# Designing a minibinder against 3-dehydroquinate dehydratase

The starting design was an 83-residue helical minibinder that laid its second and third helices across a bacterial 3-dehydroquinate dehydratase. No binding was measured, and all structures and effects here are predictions.

Target sequence: MLGPASGRCRPVGEVVQILVIHGPNLNLLGRREPDVYGTQTLADIDADLASAAKGFGVEVEPFQSNHEGELIDRIQESMGHASGILINPGGLTHTSVALRDALLATSLPVVEVHLSNVYAREAFRQHSYVSPVALGVVSGLGADGYRFGLEALVKRLRATQS

Starting design: MKEFKSKEEALKELEELLKEWEEFVEENPGEEFDFARLMAKMFKRRIEYVKKNEVNLRSVKINIENSKEYLEEMRRKAEKLKQ

In silico complex, binder last:
């Protein structure tokens, strides 16, 4: 164990970092289907999250890709760095065992978010490969769902710190 | 998408991106651009992480591309406020 000596001090007050994963097509928010997804852009959502995170004393790291493998690679890089994952998997929610396995492999707490209420849409949207490995799911509450999911995740992390 | 040939190339582009965010922040001190300050902070941390660790260079490239889109959006918002 390293003591409080010069050159071997532990960082004081590690910053809790939350990986925010945006799945396929979420880069189009604010342009398509505003009746379903609202009018905020992805940058607007991430800005609101960053502001909320500052208020909680944590930081968010957003990442968006339309490619399953790129999302998996980024999730794997978070091991040993991030403290939790907030994810909207997009359509991969309903199809990707590989994404579920990547999330599981991190051993990090995960909260799943959907802008629309997936249970009020097509039947194929009612199954999630992600929900079994998540702490919980926020669905159908629009962009606010991200903030609610972040708060829930931070509260869980704080509970395990004490 | 064009991949980085090396970690050094990735770091150079990350540092250029950070400089662009820092210049934007300096030119736009209002609270409406606090996101830009948080982005600059995030990329300072990302640069340090990349220096010390093996990283997926493709993920770094995507990170930069995501951020360039956000910076362009912030620049447009800043121009509207001048008008």
């Amino acid at each position: 164990m390293l003591g409080p000596a010069s050159g071997r001090c532990r960082p004081v007050g590690e910053v809790v970092q939350i990986l925010v994963i945006h799945g396929p097509n979420l880069n189009l928010l604010g342009r398509r289907e505003p009746d379903v997804y609202g009018t905020q852009t992805l940058a607007d959502i991430d800005a609101d999250l960053a502001s909320a995170a500052k208020g909680f004393g944590v930081e968010v790291e957003p990442f968006q890709s339309n490619h399953e493998g790129e999302l998996i690679d980024r999730i794997q890089e978070s091991m040993g760095h991030a403290s939790g994952i907030l994810i909207n998997p997009g359509g991969l929610t309903h199809t990707s065992v590989a994404l579920r396995d990547a999330l599981l492999a991190t051993s990090l707490p995960v909260v799943e978010v959907h802008l629309s209420n997936v249970y009020a849409r097509e039947a194929f949207r009612q199954h999630s490969y992600v929900s079994p490995v998540a702490l919980g799911v926020v669905s159908g509450l629009g962009a606010d769902g991200y903030r609610f999911g972040l708060e829930a995740l931070v509260k869980r992390l704080r509970a395990t710190q004490s | 998408m064009k991949e980085f040939k090396s970690k050094e190339e990735a770091l150079k582009e990350l540092e250029e991106l950070l400089k662009e965010w820092e210049e934007f922040v300096e030119e736009n001190p209002g609270e409406e651009f606090d996101f830009a300050r948080l982005m600059a902070k995030m990329f300072k941390r990302r640069i340090e992480y990349v220096k010390k660790n093996e990283v997926n260079l493709r993920s770094v490239k995507i990170n930069i591309e995501n951020s360039k889109e956000y910076l362009e959006e912030m620049r447009r918002k800043a121009e509207k406020l001048k008008q």

The binder's second helix ran from the target helix bearing Ala47 and Ala50, across the strand bearing Glu59 and Glu61, toward Glu77 and His81. Its third helix reached from target Glu70 past Phe63 and Gln64 to Thr41 and Asp44. A script chose the mutations, and each candidate was compared with the baseline, the best design up to that point.

## 1. Tyr49Leu and Arg58Gly

Binder Tyr49, in the second helix, rested against target His81, while Arg58, in the third, formed a salt bridge with target Glu70. These mutations presumably made the binder far inferior to the baseline. No reliable complex emerged. Leucine lacks the aromatic ring, and glycine both removes the charge and tends to destabilize helices, so either could have been responsible.

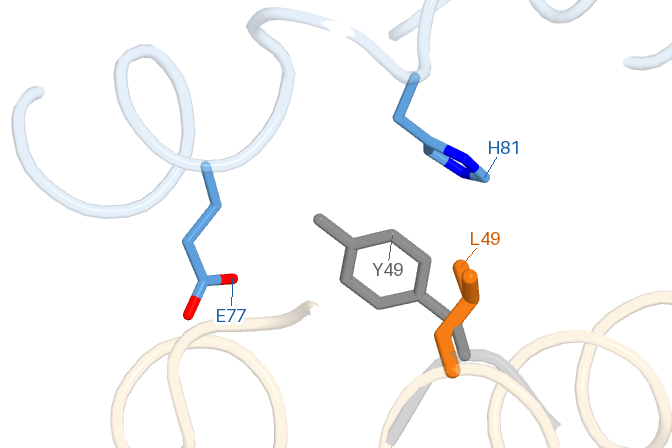
Tyr49Leu is overlaid on the baseline pose near target Glu77 and His81, with the old side chain gray, the new one orange and target residues blue. Here and below, any dashes link polar atoms that lie close in one sampled model; a bond that most other predictions lack is treated as absent in the text.

## 2. Glu73Asp and Lys77Glu

In the binder's third helix, Glu73 hydrogen-bonded to target Thr41 and lay near the like-charged target Asp44, with which binder Lys77 paired. The mutations were predicted to weaken binding greatly, and the binder could not be placed with confidence. Putting acids at both positions plausibly set up repulsion with Asp44.

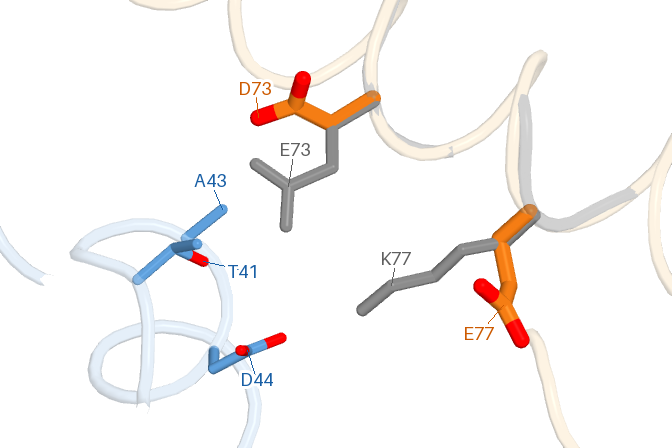
Glu73Asp and Lys77Glu are overlaid on the baseline pose beside target Thr41, Ala43 and Asp44.

## 3. Asp34Asn and Ile62Leu

Binder Asp34 only grazed target Lys54, whereas Ile62 sat against target Phe63 and Glu70. The modelled interaction suffered badly, leaving no dependable pose. Leucine branches differently from isoleucine and may have fitted Phe63 poorly, although the lost charge at position 34 could also have mattered.

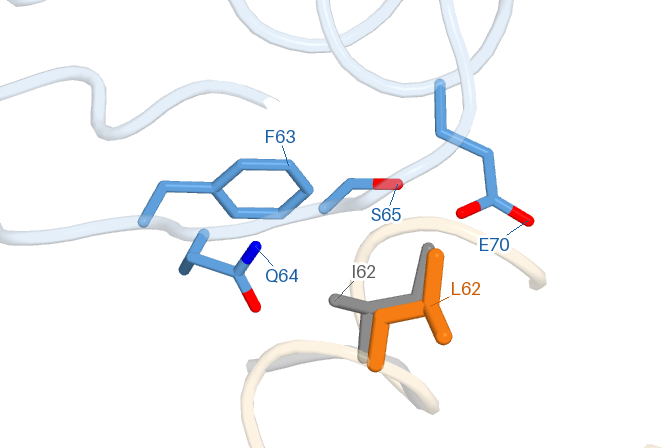
Ile62Leu is overlaid on the baseline pose near target Phe63, Gln64, Ser65 and Glu70.

## 4. Phe35Ile and Ser59Thr

Binder Phe35 covered target Asp46, Ala47 and Ala50, and binder Ser59 brushed the surface around target Glu70 and Glu77. For predicted binding, the pair was highly detrimental. The docking became uncertain. Small alanines leave a flat surface that probably suited a ring better than isoleucine, and threonine's extra methyl may have caused crowding.

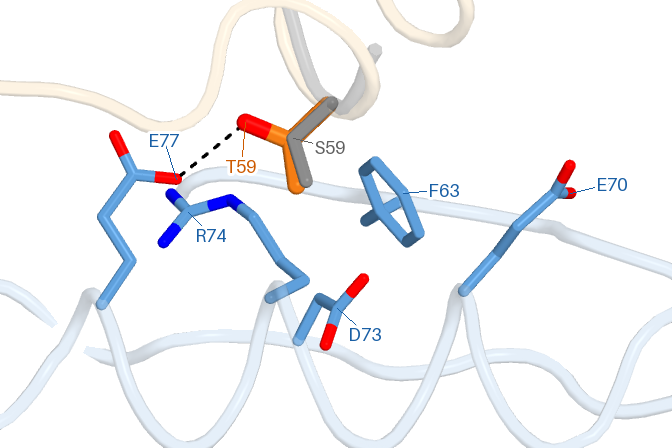
Ser59Thr is shown with target Phe63, Glu70, Asp73, Arg74 and Glu77.

## 5. Arg45Lys and Tyr70Trp

Binder Arg45 hydrogen-bonded to target Gln17 and formed salt bridges with Glu59 and Glu61. Binder Tyr70 lay on target Leu42, Ala43 and Asp46, hydrogen-bonding to the last. The computed outcome was a large loss of binding, without a credible pose. Lysine keeps the charge but not arginine's broad hydrogen-bonding head, while tryptophan adds bulk and lacks the hydroxyl, so both were suspects.

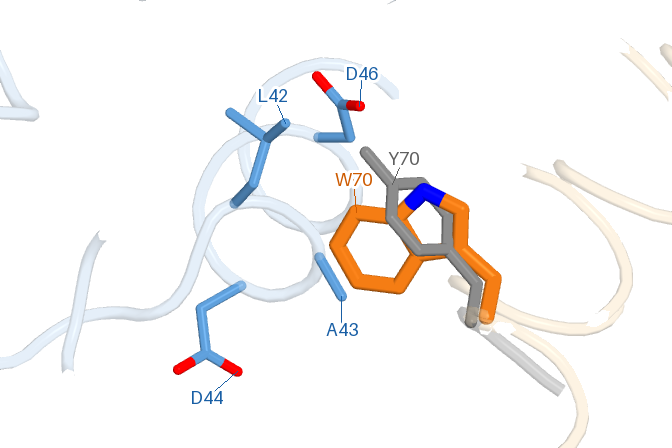
Tyr70Trp is overlaid on the baseline pose near target Leu42, Ala43, Asp44 and Asp46.

## 6. Tyr49His and Tyr70Ile

Here the binder tyrosines facing target His81 and Asp46 were both replaced. The resulting binder was predicted to be much inferior to the baseline. No trustworthy arrangement was found, perhaps because histidine has less reach and isoleucine cannot hydrogen-bond to Asp46.

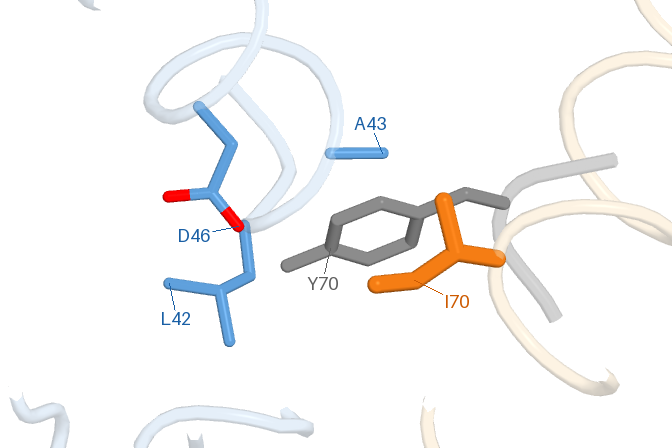
Tyr70Ile is shown with target Leu42, Ala43 and Asp46.

## 7. Asn56Leu and Lys77Thr

Asn56, in the loop between the binder's second and third helices, hydrogen-bonded to target Asp73, and binder Lys77 paired with target Asp44. These mutations were expected to weaken binding sharply. The complex was left undefined. Leucine beside an acid and the removal of a positive charge may each have been a poor match for this acidic surface.

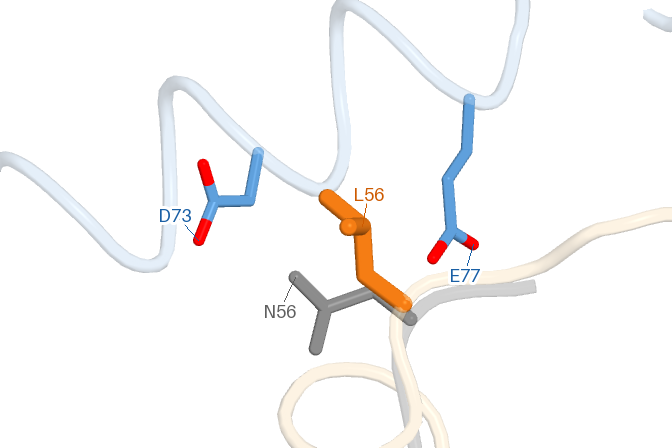
Asn56Leu is shown with target Asp73 and Glu77.

## 8. Leu38Asp and Asn66Leu

Binder Leu38 contacted target Ala50, and binder Asn66 hydrogen-bonded to the backbone of target Gln64. The predicted interaction suffered severely, and no convincing pose remained. The pair probably mismatched both sites, putting a charge against a methyl group and a hydrocarbon against polar backbone.

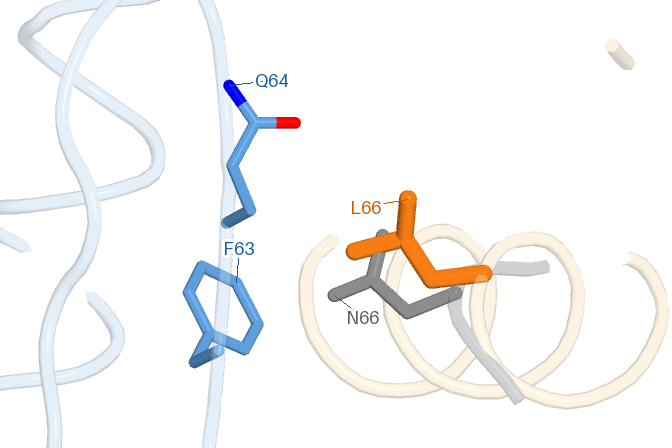
Asn66Leu is overlaid on the baseline pose near target Phe63 and Gln64.

## 9. Asp34Glu and Glu73Met

Binder Asp34 scarcely reached target Lys54, while binder Glu73 hydrogen-bonded to target Thr41, close to Asp44. For modelled binding, the mutations were detrimental.

The longer Glu34 formed a salt bridge with Lys54, binder Glu69 gained one with target Arg31, and Met73 settled on target Ala43. However, the Thr41 hydrogen bond disappeared, binder Tyr70 left target Leu42, and binder Lys77 lost Asp44. Methionine's inability to offer a replacement hydrogen bond may have mattered. New salt bridges did not guarantee a better prediction.

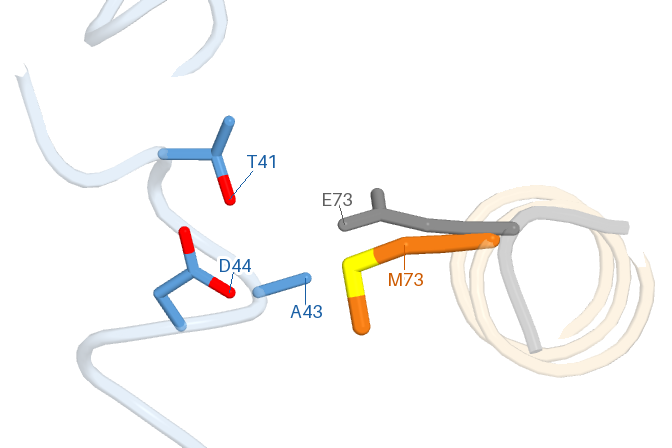
Glu73Met is shown with target Thr41, Ala43 and Asp44.

## 10. Lys41Arg and Met42Asn

In the binder's second helix, Lys41 paired with target Glu59 and Met42 leaned on target Glu61. The outcome was a large predicted gain in binding, and this candidate became the baseline.

Arg41 kept the salt bridge. Asn42 still touched Glu61 and added a hydrogen bond to the backbone of target Val60, while binder Leu38 gained packing against Glu59 and Val60. A short amide is well suited to a strand's exposed backbone and may have seated the helix more snugly, though its effect was not separated from that of Arg41.

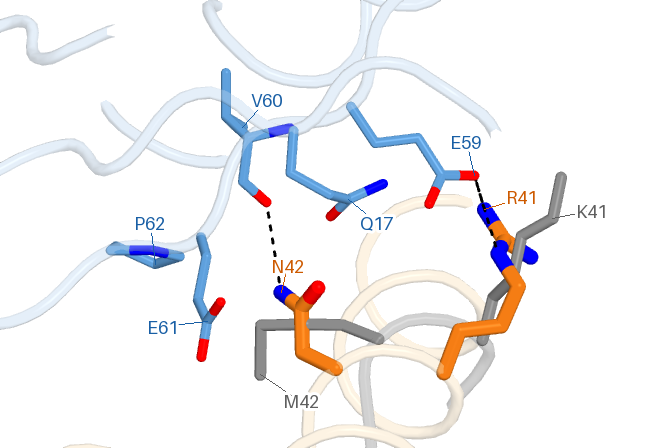
Lys41Arg and Met42Asn are shown with target Gln17, Glu59, Val60, Glu61 and Pro62.

## 11. Glu54Pro and Asn56Lys

In the binder's loop, Glu54 had no lasting target contact. Asn56 touched and hydrogen-bonded to target Asp73, and made a backbone hydrogen bond with target Glu77. The mutations presumably made the binder superior to the baseline, and both were carried forward.

Pro54 also stayed clear of the target. Lys56 lost the hydrogen bond to Asp73 but kept the other contacts, so the contacts alone did not explain the gain. Proline may have stiffened the loop, and the more positive charge may have suited the nearby target acids.

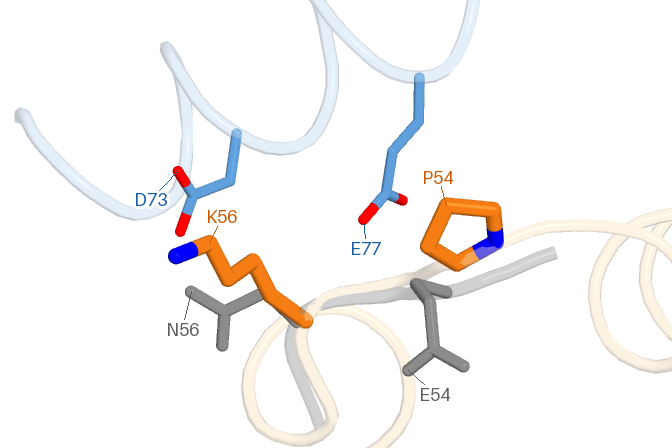
Glu54Pro and Asn56Lys are shown with target Asp73 and Glu77.

## 12. Arg46Ser and Asn66Gln

Binder Arg46 formed a salt bridge with target Glu77 while lying against the like-charged target Arg74. Binder Asn66 hydrogen-bonded to the backbone of target Gln64. The pair was computed to weaken binding greatly, with no well-defined pose. Losing the salt bridge may have outweighed any relief from repulsion, or glutamine may have been too long for the backbone contact.

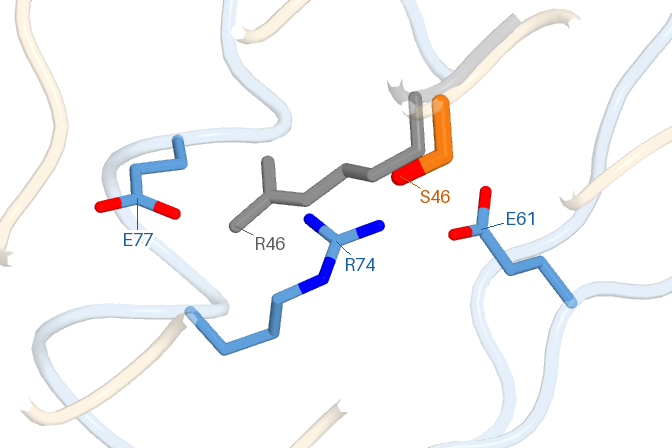
Arg46Ser is overlaid on the baseline pose near target Glu61, Arg74 and Glu77.

## 13. Asn42Lys and Tyr49Gln

Binder Asn42 bonded to the target's Val60 backbone and touched Glu61. Binder Tyr49 now hydrogen-bonded to the target's Glu77 backbone and lay against Glu77 and His81. The predicted interaction suffered heavily.

Lys42 found no stable partner despite the nearby acids, and Gln49 hydrogen-bonded to His81 but let go of Glu77. Binder Lys56 gained a salt bridge with target Asp73, yet binder Leu38, Arg45 and Val55 lost packing on target Val60, Gln17 and Glu77, respectively. Fit to the backbone seemed to matter more than added charge.

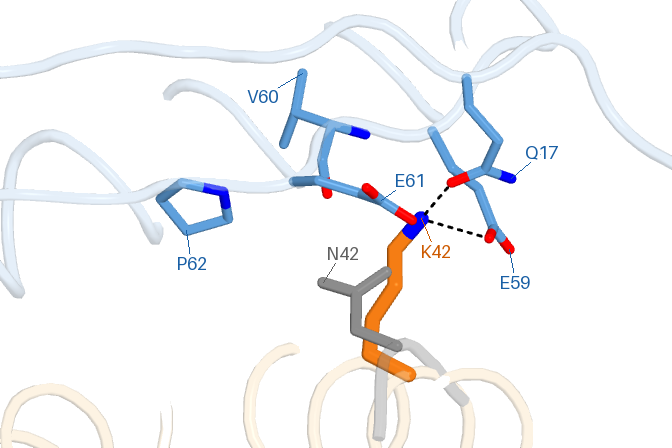
Asn42Lys is shown with target Gln17, Glu59, Val60, Glu61 and Pro62.

## 14. Arg46Glu and Tyr49Phe

Both binder residues engaged target Glu77, Arg46 through a salt bridge and Tyr49 through a hydrogen bond to its backbone. For computed binding, the mutations were strongly detrimental, and the pose became unreliable. Glu46 could have complemented target Arg74 but probably repelled Glu77, while phenylalanine lacked the hydrogen-bonding hydroxyl.

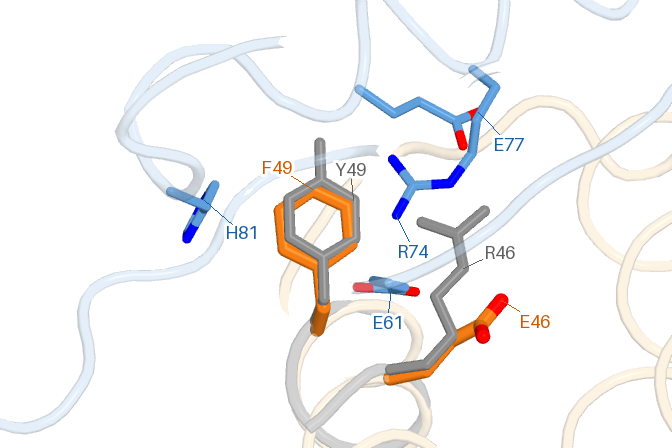
Arg46Glu and Tyr49Phe are overlaid on the baseline pose near target Glu61, Arg74, Glu77 and His81.

## 15. Phe43Ala and Glu73Tyr

Binder Phe43 made no persistent target contact, and binder Glu73 hydrogen-bonded to target Thr41 beside Asp44. The outcome was a predicted gain in binding, and both mutations joined the baseline.

Ala43 remained outside the interface. Tyr73 lay against target Ala43 and Asp44 and hydrogen-bonded to Asp44, plausibly turning repulsion into attraction in a way methionine could not. The Thr41 bond, binder Lys77's salt bridge and binder Asn63's packing on target Phe63 were all lost, so none appeared essential. An indirect contribution from Phe43Ala remained possible.

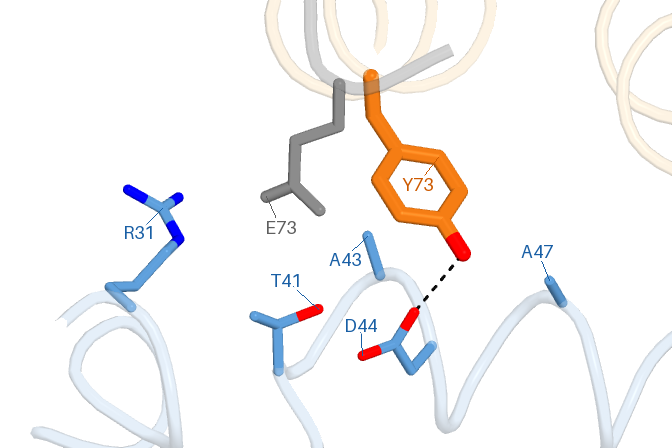
Glu73Tyr is shown with target Arg31, Thr41, Ala43, Asp44 and Ala47.

## 16. Arg46Ser and Tyr73Gln

Binder Arg46 paired with target Glu77, and binder Tyr73 engaged target Ala43 and Asp44. These mutations presumably left the binder far inferior to the baseline.

Ser46 merely skimmed target Glu61, and Gln73 hydrogen-bonded to target Thr41 instead of Asp44. Binder Leu38 lost target Ala50, while binder Tyr49 and Val55 lost their packing on Glu77, suggesting a wider loosening. Every candidate that replaced Arg46 had fared poorly, though always with a second mutation.

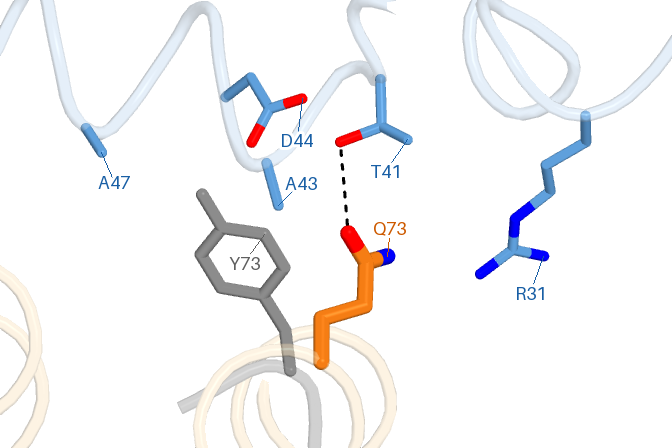
Tyr73Gln is shown with target Arg31, Thr41, Ala43, Asp44 and Ala47.

## 17. Ser59Pro and Tyr70Trp

Binder Ser59 by now hydrogen-bonded to target Glu77, while binder Tyr70 covered target Ala43 and hydrogen-bonded to Asp46. The mutations were predicted to weaken binding drastically, and no secure placement emerged. Both removed hydroxyls, and proline may also have distorted the third helix.

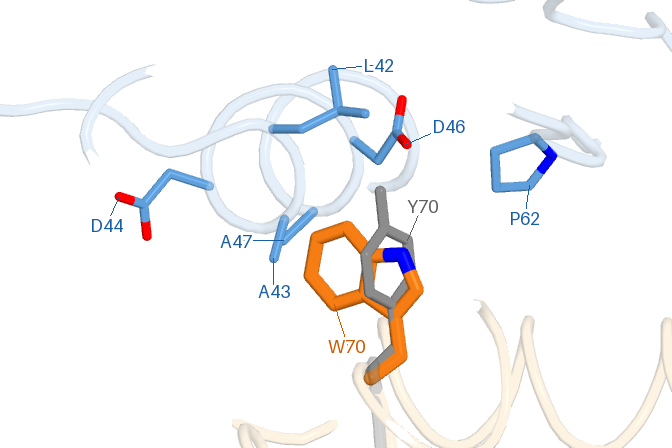
Tyr70Trp is overlaid on the baseline pose near target Leu42, Ala43, Asp44, Asp46, Ala47 and Pro62.

## What the predictions favored

The best design was candidate 15, carrying Lys41Arg, Met42Asn, Phe43Ala, Glu54Pro, Asn56Lys and Glu73Tyr. It had a confidently modelled interface and was predicted to bind far better than the starting design.

Final design: MKEFKSKEEALKELEELLKEWEEFVEENPGEEFDFARLMARNAKRRIEYVKKNPVKLRSVKINIENSKEYLEYMRRKAEKLKQ

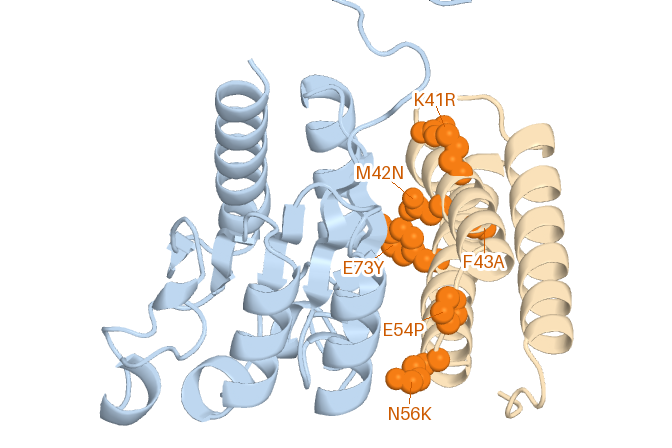
The final complex is shown with the target pale blue, the binder pale orange and side chains that differ from the start as orange spheres.

Because mutations came in pairs, preferences at single positions remained inferences. The predictions favored a binder that met this acidic surface with well-placed positive charges: Arg41 and Arg45 at target Glu59, Arg46 at Glu77, Arg58 at Glu70, and Lys56 near Asp73. They favored short amides at binder positions 42 and 66 for the target's Val60 and Gln64 backbone, and a small serine at 59 for Glu77.

Tyrosines at binder positions 49, 70 and 73 combined packing with hydrogen bonds to target Glu77, Asp46 and Asp44, respectively. Nonpolar Phe35 and Leu38 covered the target's Ala50 region, and Ile62 covered Phe63.

The predictions argued against placing acids opposite target Asp44 or Glu77, lengthening the backbone-binding asparagines, or replacing the interface tyrosines. Even conservative swaps often accompanied large predicted losses, so this target appeared to want the right length and shape of side chain as much as the right charge.